# Antibody Mutations Against ClpS, One Mutant at a Time

The target is the ATP-dependent Clp protease adapter protein ClpS from *Spirochaeta thermophila*.

Target sequence: MEDIAAREGTVAEEWTPLFEEEEAVEEETEVSEPEMYWVVLLNDDFTPMEFVVDILVDIFHKDRVEATKIMLTVHRTGKGKVATYPYDIAVTKVAQVHRRAREAGHPLRCTVEKA

Starting antibody, with each chain numbered sequentially from its first residue: VH: QVQLTESGPGLVAPSQSLSITCTVSGFSLTRSAIHWVRQPPGKGLEWLVVIWGAGTADYNSALKSRLSISKDNSKSQVFLKMNSLQTDDTAMYYCARGRNMDYWGQGTTLTVSS VL: DIELTQSPATLSVTPGDSVSLSCRASQSILDALHWYQQKSHESPRLLIKYADILESGIPSRFSGSGSGTDFTLSINSVETEDFGMYFCQQILSTPPTFGGGTKLEIK

A model of the two together, with the target as the first chain:
Amino acid sequence: MEDIAAREGTVAEEWTPLFEEEEAVEEETEVSEPEMYWVVLLNDDFTPMEFVVDILVDIFHKDRVEATKIMLTVHRTGKGKVATYPYDIAVTKVAQVHRRAREAGHPLRCTVEKA
Amino acid sequence: QVQLTESGPGLVAPSQSLSITCTVSGFSLTRSAIHWVRQPPGKGLEWLVVIWGAGTADYNSALKSRLSISKDNSKSQVFLKMNSLQTDDTAMYYCARGRNMDYWGQGTTLTVSS
Amino acid sequence: DIELTQSPATLSVTPGDSVSLSCRASQSILDALHWYQQKSHESPRLLIKYADILESGIPSRFSGSGSGTDFTLSINSVETEDFGMYFCQQILSTPPTFGGGTKLEIK
Repeated sequence: MEDIAAREGTVAEEWTPLFEEEEAVEEETEVSEPEMYWVVLLNDDFTPMEFVVDILVDIFHKDRVEATKIMLTVHRTGKGKVATYPYDIAVTKVAQVHRRAREAGHPLRCTVEKA
Repeated sequence: QVQLTESGPGLVAPSQSLSITCTVSGFSLTRSAIHWVRQPPGKGLEWLVVIWGAGTADYNSALKSRLSISKDNSKSQVFLKMNSLQTDDTAMYYCARGRNMDYWGQGTTLTVSS
Repeated sequence: DIELTQSPATLSVTPGDSVSLSCRASQSILDALHWYQQKSHESPRLLIKYADILESGIPSRFSGSGSGTDFTLSINSVETEDFGMYFCQQILSTPPTFGGGTKLEIK
């Protein structure tokens, strides 16, 4: 709607309706792809295997087969790439992992790497 | 150097309780898991329980009602208790270190005599 | 529980022979399998972890292979100190069950 604007006053001049909107500047051109970051689990000799699988299922929404493969990669090679996210989401996932691990008494570490 | 040593009563009557100790050196119990595994004479290995560095434990569900595990980090000792012993609990009892069970003690023999 | 079936139950060999020991899991355990040696009157010793990674200090004549349900421990040119029991263990799920063992004996 517009408008009619005016209001004041005066008439509704006008063509108003069509004017929608010079908005603008390419808001949509700003739809650039965000930089993506890997969330990476790091091995330790203390955290139970099942806990790592549960973290991958619950926080990262992996099915248990894939979660188990990632967990074994972490234990076998020292680290495992879990998934990519925009930076803010990646950091949030890392914080969730650390909070849940600390609450359970495990030293599990997680970090981000630029993809 | 990593060492694990089991100690226990040797001979126990049926229906009684077992208490055996794993004493470790060369590493910290706060940073490593300890498993208990038993082996009846002439037979294979049966996993019993693990206590993790943080103090949580996972039990063999078939034996969970009779087992408890605890530790004293400052004494470098892990304690296994088993209630309601039967003659088929006769076995060598081992403790082993870490997720991969990379170091084992020499074992302690338990005989449950009828 | 995941069952592990080892075969043969007994394997009689002469020093210098090369041998293979089999371990079969009742369901896929990916590569989550360890191999142990147990000599007479001794505790188990970890040989191979995660199907094919040789443990530090274990002679290179030992090797492991397989994934899923079928696994093999190979010993190239058996030496006299190799005689004894060999156990596989799955470490994927609780309880981390062991196989029944293969006895490697001289003959």

Every structure here is computed, and every judgement of binding comes from scoring the interface in a predicted complex, not from a laboratory measurement.

## 1. Heavy-chain D58→Y / light-chain I91→L / light-chain P96→Y

This mutant changes heavy-chain D58→Y in CDR-H2 and light-chain I91→L/P96→Y in CDR-L3. Compared with the starting design, the first parent, it is a far better predicted binder and becomes the new parent. Heavy-chain D58 and light-chain P96 have no lasting contact with the target. In their places, heavy-chain Y58 packs against target P48 and E50, while light-chain Y96 packs against target M49 and hydrogen-bonds to E50. Light-chain L91 keeps the contact with M49 that I91 had. Nearby, heavy-chain R99 gains a salt bridge with target D45. The likely reason is that two large aromatic side chains now fill positions that had offered the target little, though the three mutations share the credit.

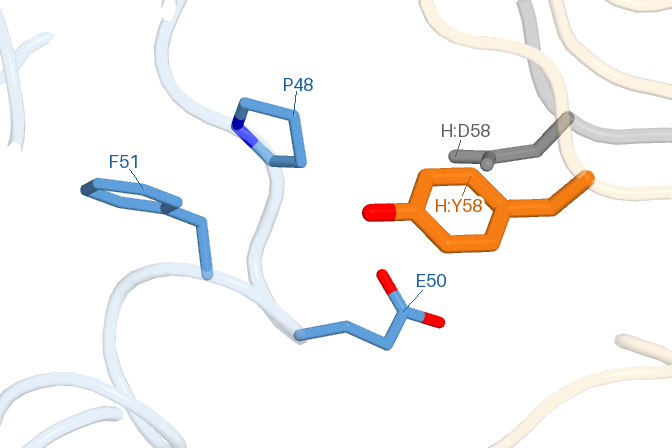
Heavy-chain D58→Y, with the old side chain in gray, the new one in orange and target residues P48, E50 and F51 in blue. Only one of the repeated predictions is pictured each time, with dashes for its possible hydrogen bonds; some don't hold up in repeat predictions, and the text doesn't count them.

## 2. Light-chain I29→Y / light-chain T94→Q

Here light-chain I29→Y in CDR-L1 joins light-chain T94→Q in CDR-L3. The pair is predicted to weaken binding, so the parent is kept. Light-chain Y29 touches the target no more than I29 did. Light-chain Q94 does gain something: a hydrogen bond to target E50, where T94 was merely nearby. But heavy-chain Y58 loses its packing on E50, and light-chain L30 lets go of target T68 and L72. One new polar contact probably doesn't repay that lost packing, and the test can't say which mutation is responsible.

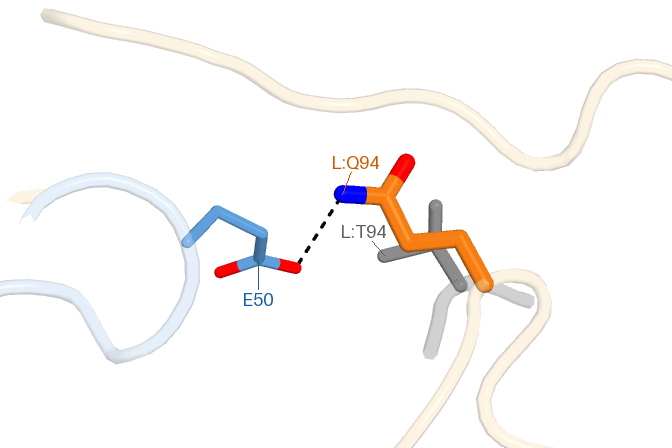
Light-chain T94→Q beside target E50, with the old binder laid onto the new pose.

## 3. Light-chain I53→G

A single mutation, light-chain I53→G, alters CDR-L2. It makes a poorer predicted binder, and the parent stands. In the parent, light-chain I53 packs against target R76; G53 has no lasting contact with the target. Glycine has no side chain to offer, which probably explains the loss. Because nothing else changes, the result belongs to this position.

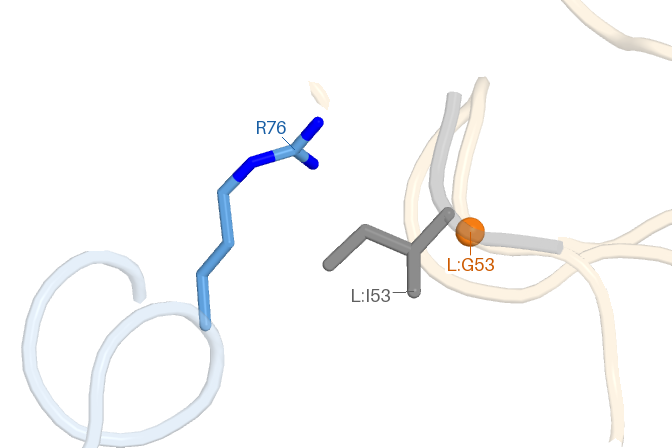
Light-chain I53→G near target R76.

## 4. Light-chain L30→T / light-chain T94→S / light-chain Y96→I

Three light-chain mutations are combined: L30→T in CDR-L1 and T94→S/Y96→I in CDR-L3. Binding is predicted to weaken greatly, and the parent remains in place. The model finds no binding arrangement it can trust, so only the parent's contacts can be read. There, light-chain L30 packs on target T68, K69 and L72, and Y96 packs on M49 while hydrogen-bonding to E50. Threonine is smaller and more polar than leucine, and isoleucine's side chain can't form hydrogen bonds, so both sites plausibly suffer. How much each mutation contributes is unknown.

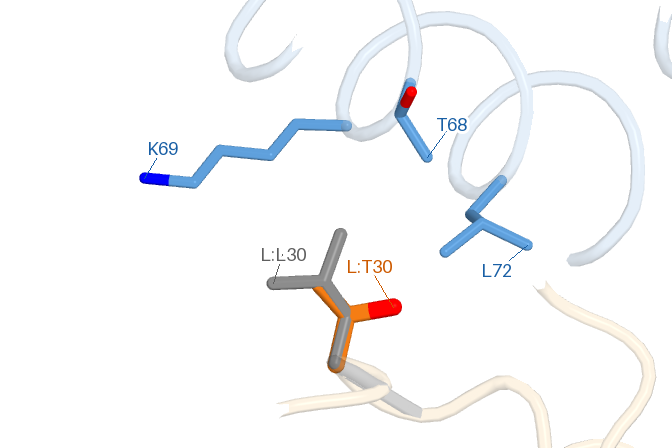
Light-chain L30→T near target T68, K69 and L72, with the mutant laid onto the earlier design's pose.

## 5. Heavy-chain R99→D / light-chain I53→F

Heavy-chain R99→D in CDR-H3 is paired with light-chain I53→F in CDR-L2. This is a much poorer predicted binder, and the parent carries on. Again, no reliable pose emerges. The parent's heavy-chain R99 is its busiest residue: it forms a salt bridge with target D45, hydrogen bonds to N43, H75 and the backbone of D44, and packing on M49 and H75. Aspartate reverses the charge beside an acidic stretch of the target, a likely source of repulsion. The effect of phenylalanine at light-chain 53 can't be separated out.

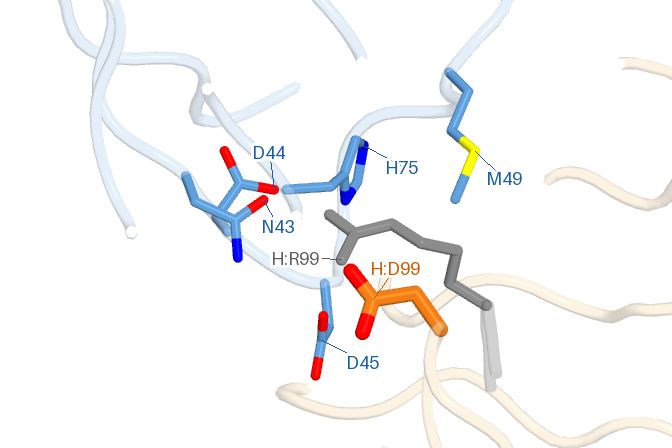
Heavy-chain R99→D near target N43, D44, D45, M49 and H75.

## 6. Heavy-chain R99→L / light-chain L91→W

This mutant has heavy-chain R99→L in CDR-H3 and light-chain L91→W in CDR-L3. Its predicted binding is far weaker than the parent's, which is retained. The complex can't be placed with confidence. Leucine is greasy and uncharged, so it can't replace arginine's salt bridge with target D45 or its hydrogen bonds, and that probably matters. Tryptophan is also much bulkier than the leucine that packs on target M49 in the parent, so either mutation could contribute.

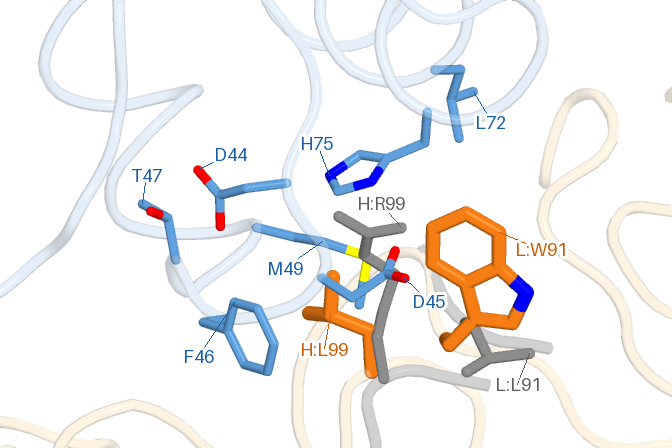
Heavy-chain R99→L and light-chain L91→W, with target residues including D45, M49 and H75.

## 7. Heavy-chain W52→R / heavy-chain T56→L

Both mutations, heavy-chain W52→R and T56→L, lie in CDR-H2. Together they are predicted to weaken binding severely, so the parent is unchanged. Heavy-chain W52 lies across target F46, T47 and P48, whereas T56 only comes near H106. The mutant gives no dependable pose. A plausible reason is that arginine, charged and without an aromatic ring, is a poor substitute for tryptophan against F46 and P48. Still, W52→R isn't tested alone.

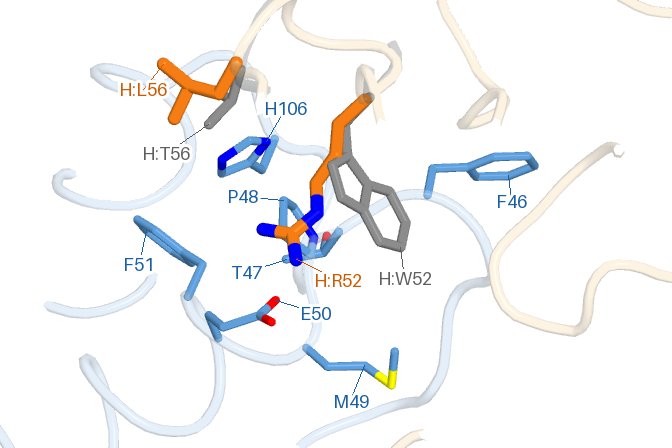
Heavy-chain W52→R/T56→L near target F46, T47, P48 and H106, with the mutant laid onto the earlier design's pose.

## 8. Heavy-chain A54→H / light-chain D31→W

Heavy-chain A54→H in CDR-H2 is tried with light-chain D31→W in CDR-L1. The result is a far poorer predicted binder, and the parent holds, even though both new side chains find contacts. Heavy-chain H54 keeps A54's packing on target G105 and adds a hydrogen bond to its backbone. Light-chain W31 packs on target L72, T73 and R76 and hydrogen-bonds to the backbone of L72. What disappears is the salt bridge between light-chain D31 and target R76, along with light-chain Y50's backbone hydrogen bond to R76. Losing the negative charge opposite R76 may outweigh the gains, but the pair leaves this unproven.

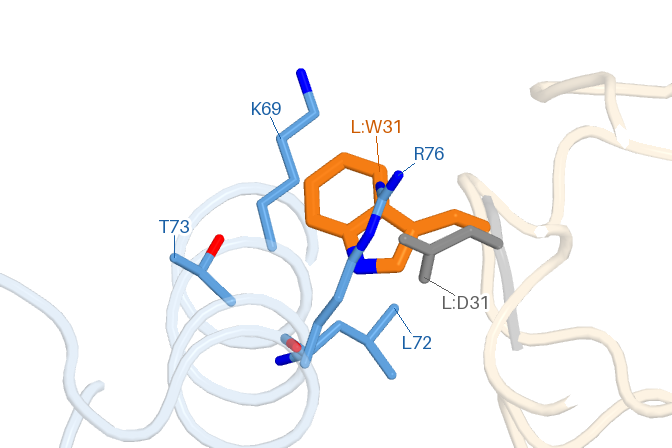
Light-chain D31→W near target K69, L72, T73 and R76.

## 9. Light-chain Y50→K

Only light-chain Y50→K, in CDR-L2, is made here. It is predicted to weaken binding, and the parent stays. Light-chain K50 still packs on target H75, adds packing on R76 and keeps the backbone hydrogen bond to R76, but it gives up Y50's packing on L72. Farther away, heavy-chain R99 loses its salt bridge with target D45, and light-chain L91 loses M49. The missing contact with greasy L72 is a reasonable explanation, though the distant shifts may matter too.

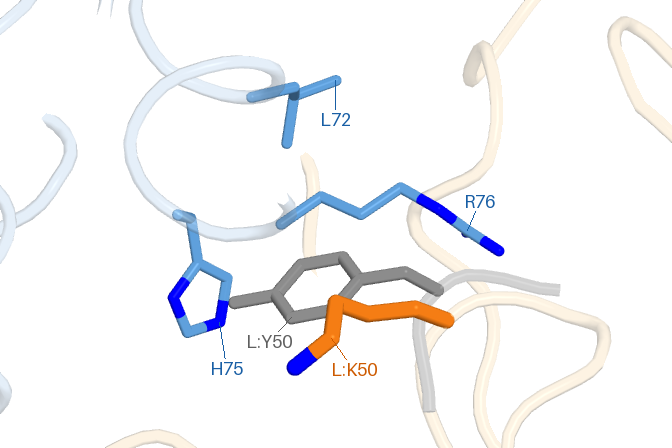
Light-chain Y50→K near target L72, H75 and R76.

## 10. Light-chain A32→V

Light-chain A32→V in CDR-L1 is a small mutation, made alone. Even so, it yields a much poorer predicted binder, and the parent is kept. Light-chain A32 packs on target L72 in the parent; with V32, the model settles on no trustworthy pose. Valine is just as greasy but bulkier, so a lack of room is the likelier problem.

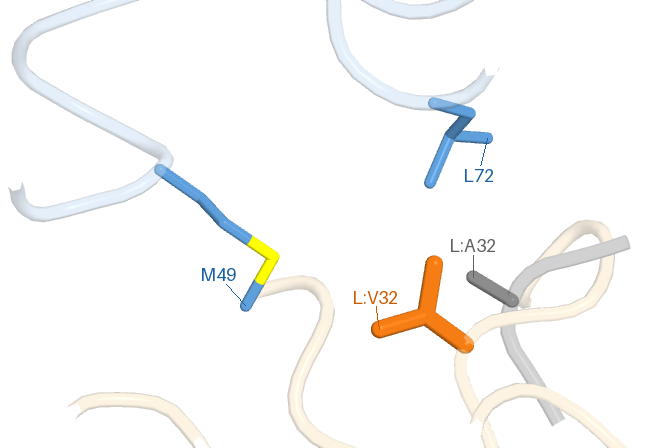
Light-chain A32→V near target M49 and L72.

## 11. Heavy-chain R99→N

Heavy-chain R99→N changes the CDR-H3 arginine and nothing else. Predicted binding drops sharply, and the parent remains. No reliable pose is found. Asparagine is polar but shorter and uncharged, so it can't form arginine's salt bridge with target D45; this probably accounts for much of the loss. With no companion mutation, the result points directly at position 99.

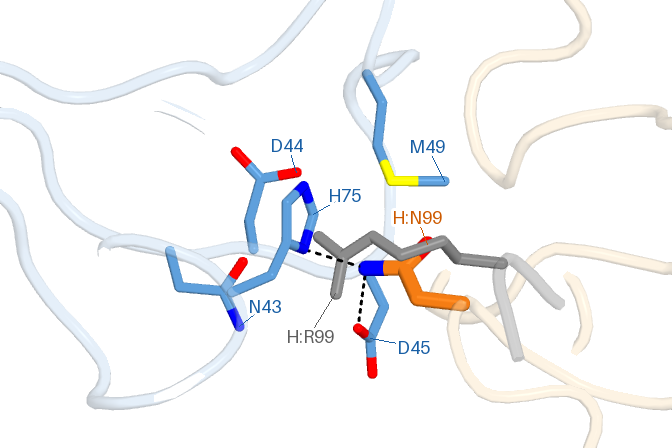
Heavy-chain R99→N near target N43, D44, D45, M49 and H75.

## 12. Heavy-chain I34→V / heavy-chain Y58→D / light-chain L91→I

This mutant joins heavy-chain I34→V in CDR-H1, heavy-chain Y58→D in CDR-H2 and light-chain L91→I in CDR-L3. The last two restore starting residues. It is a far poorer predicted binder, so the parent continues. Heavy-chain Y58 packs on target P48 and E50, light-chain L91 packs on M49, and heavy-chain I34 has no lasting target contact. The pose is now unreliable. Aspartate lacks tyrosine's ring and shares E50's negative charge, which makes Y58→D a natural suspect, but the three mutations aren't separated.

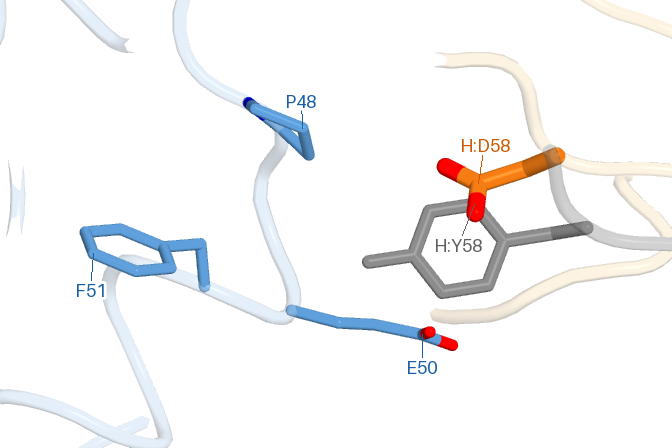
Heavy-chain Y58→D near target P48, E50 and F51.

## 13. Heavy-chain T56→I / light-chain Y50→R

Heavy-chain T56→I in CDR-H2 accompanies light-chain Y50→R in CDR-L2. The pair is predicted to strengthen binding and becomes the new parent. Light-chain R50 still packs on target L72, now with a side-chain hydrogen bond to that residue's backbone, and it keeps the backbone hydrogen bond to R76. There are costs: its positive charge sits near that of R76, light-chain L30 loses T68, and light-chain L91 loses M49. Heavy-chain I56 only skirts target P48 and H106. The added hold on L72 may explain the gain, yet the credit formally belongs to both mutations.

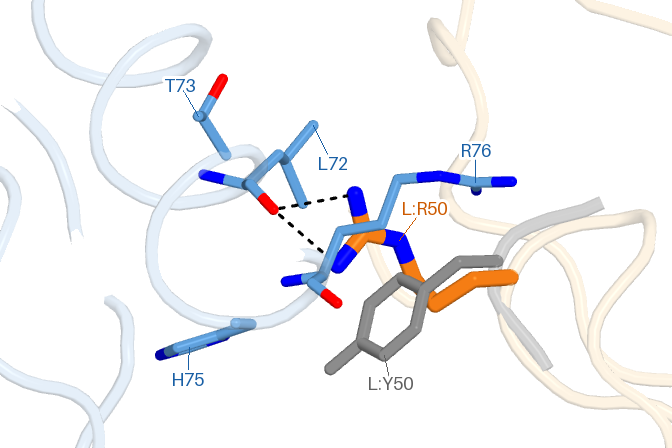
Light-chain Y50→R near target L72, T73, H75 and R76.

## 14. Heavy-chain R99→E / light-chain R50→Y / light-chain D52→L

Heavy-chain R99→E in CDR-H3 is combined with light-chain R50→Y/D52→L in CDR-L2. Binding is predicted to be far weaker, and the parent is retained. No pose can be trusted. Glutamate puts a negative charge where arginine had paired with target D45, while leucine removes the charge that light-chain D52 uses in its salt bridge with target R76. Both losses of charge pairing could hurt, and R50→Y also gives up the hydrogen bond to L72's backbone. Their shares can't be assigned.

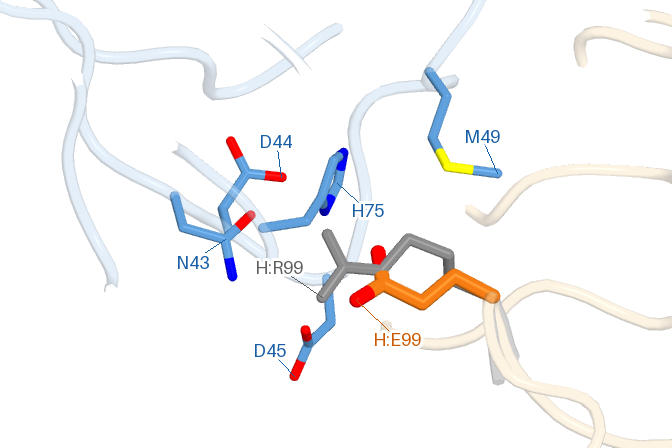
Heavy-chain R99→E near target N43, D44, D45, M49 and H75.

## 15. Light-chain L30→F

The one mutation is light-chain L30→F in CDR-L1. It gives a better predicted binder, which takes over as the parent. Light-chain L30 packs on target K69 and L72; F30 covers both and adds T68. Light-chain A32 loses its packing on L72 in exchange. The larger, aromatic side chain probably covers this patch more fully, and here the gain can be credited to a single mutation.

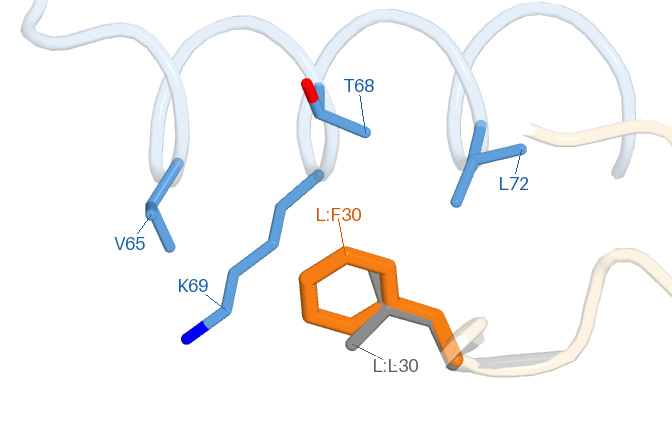
Light-chain L30→F near target V65, T68, K69 and L72.

## 16. Heavy-chain I56→Y

Heavy-chain I56→Y, in CDR-H2, is tested alone. It is a much poorer predicted binder, and the parent stays. Heavy-chain I56 merely comes near target P48 and H106, whereas Y56 packs on R7, G9, A104 and H106. The contacts therefore don't explain the result: the new side chain touches more of the target, yet the prediction is far worse.

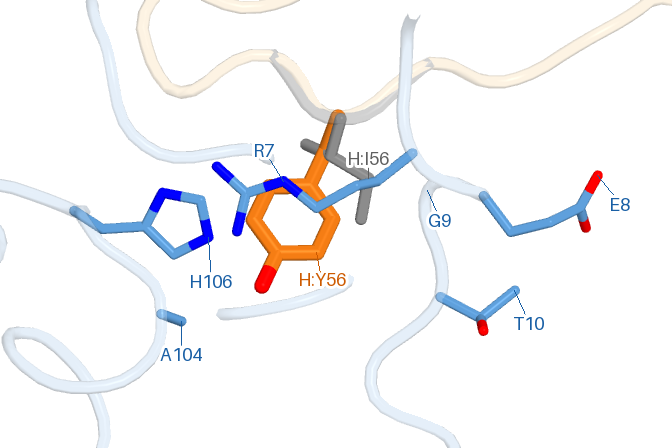
Heavy-chain I56→Y near target R7, G9, A104 and H106, with the old binder laid onto the new pose.

## 17. Light-chain D31→Y

Light-chain D31→Y replaces the CDR-L1 aspartate and nothing else. Predicted binding weakens greatly, leaving the parent in place. Light-chain Y31 packs on target L72 and R76 and hydrogen-bonds to the backbones of L72 and T73. In return, the salt bridge with R76 is gone, light-chain R50 loses its side-chain contacts with L72, and heavy-chain R99 loses its salt bridge with D45. Tyrosine has no negative charge to offer R76, which is probably central to the loss.

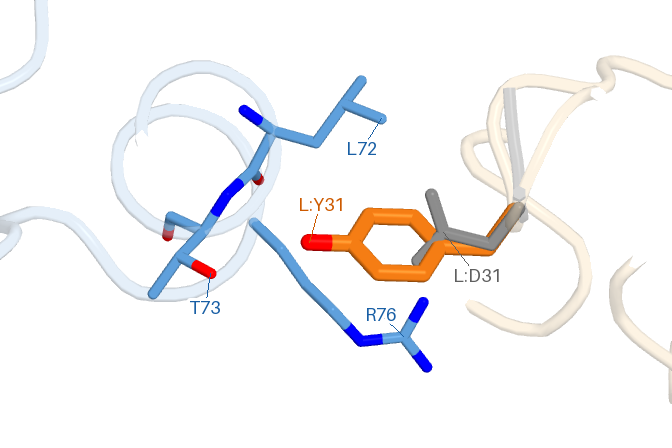
Light-chain D31→Y near target L72, T73 and R76.

## The Final Design

The best predicted binder overall is the light-chain L30→F mutant, which also carries the mutations kept before it. It is predicted to bind far better than the starting design.

Final antibody: VH: QVQLTESGPGLVAPSQSLSITCTVSGFSLTRSAIHWVRQPPGKGLEWLVVIWGAGIAYYNSALKSRLSISKDNSKSQVFLKMNSLQTDDTAMYYCARGRNMDYWGQGTTLTVSS VL: DIELTQSPATLSVTPGDSVSLSCRASQSIFDALHWYQQKSHESPRLLIKRADILESGIPSRFSGSGSGTDFTLSINSVETEDFGMYFCQQLLSTPYTFGGGTKLEIK

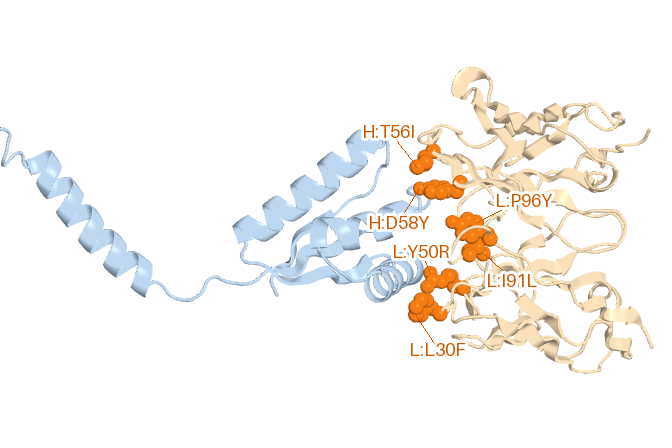
The whole final complex, with the target in pale blue, the binder in pale orange and side chains that differ from the start as orange spheres.

## What This Target Wants from a Binder

The predictions favor matching charge at two places. Heavy-chain 99 needs arginine, facing target D45 and its neighbors: asparagine fails there alone, and aspartate, glutamate and leucine all fail in combinations. Light-chain 31 needs aspartate, facing target R76. Tyrosine alone is far worse despite its new contacts, and tryptophan fares no better in a pair. Light-chain D52 also pairs with R76, but its importance is less certain because it was only changed alongside other residues.

Around target L72, size matters. Light-chain 30 favors a large, greasy phenylalanine, while light-chain 32 favors small alanine over valine. Light-chain 53 should keep a side chain that can pack on R76, as isoleucine does and glycine can't. At light-chain 50, arginine looks promising and lysine poorer, although arginine was only tested favorably alongside heavy-chain T56→I.

Aromatic residues suit the stretch from target F46 to E50: heavy-chain W52 and Y58, and light-chain Y96. Support for each is shared with other mutations. An aromatic residue isn't welcome everywhere, however, since tyrosine at heavy-chain 56 is strongly disfavored. The broadest lesson is to protect the established charge pairs and packing first, because a new contact doesn't guarantee a better predicted binder.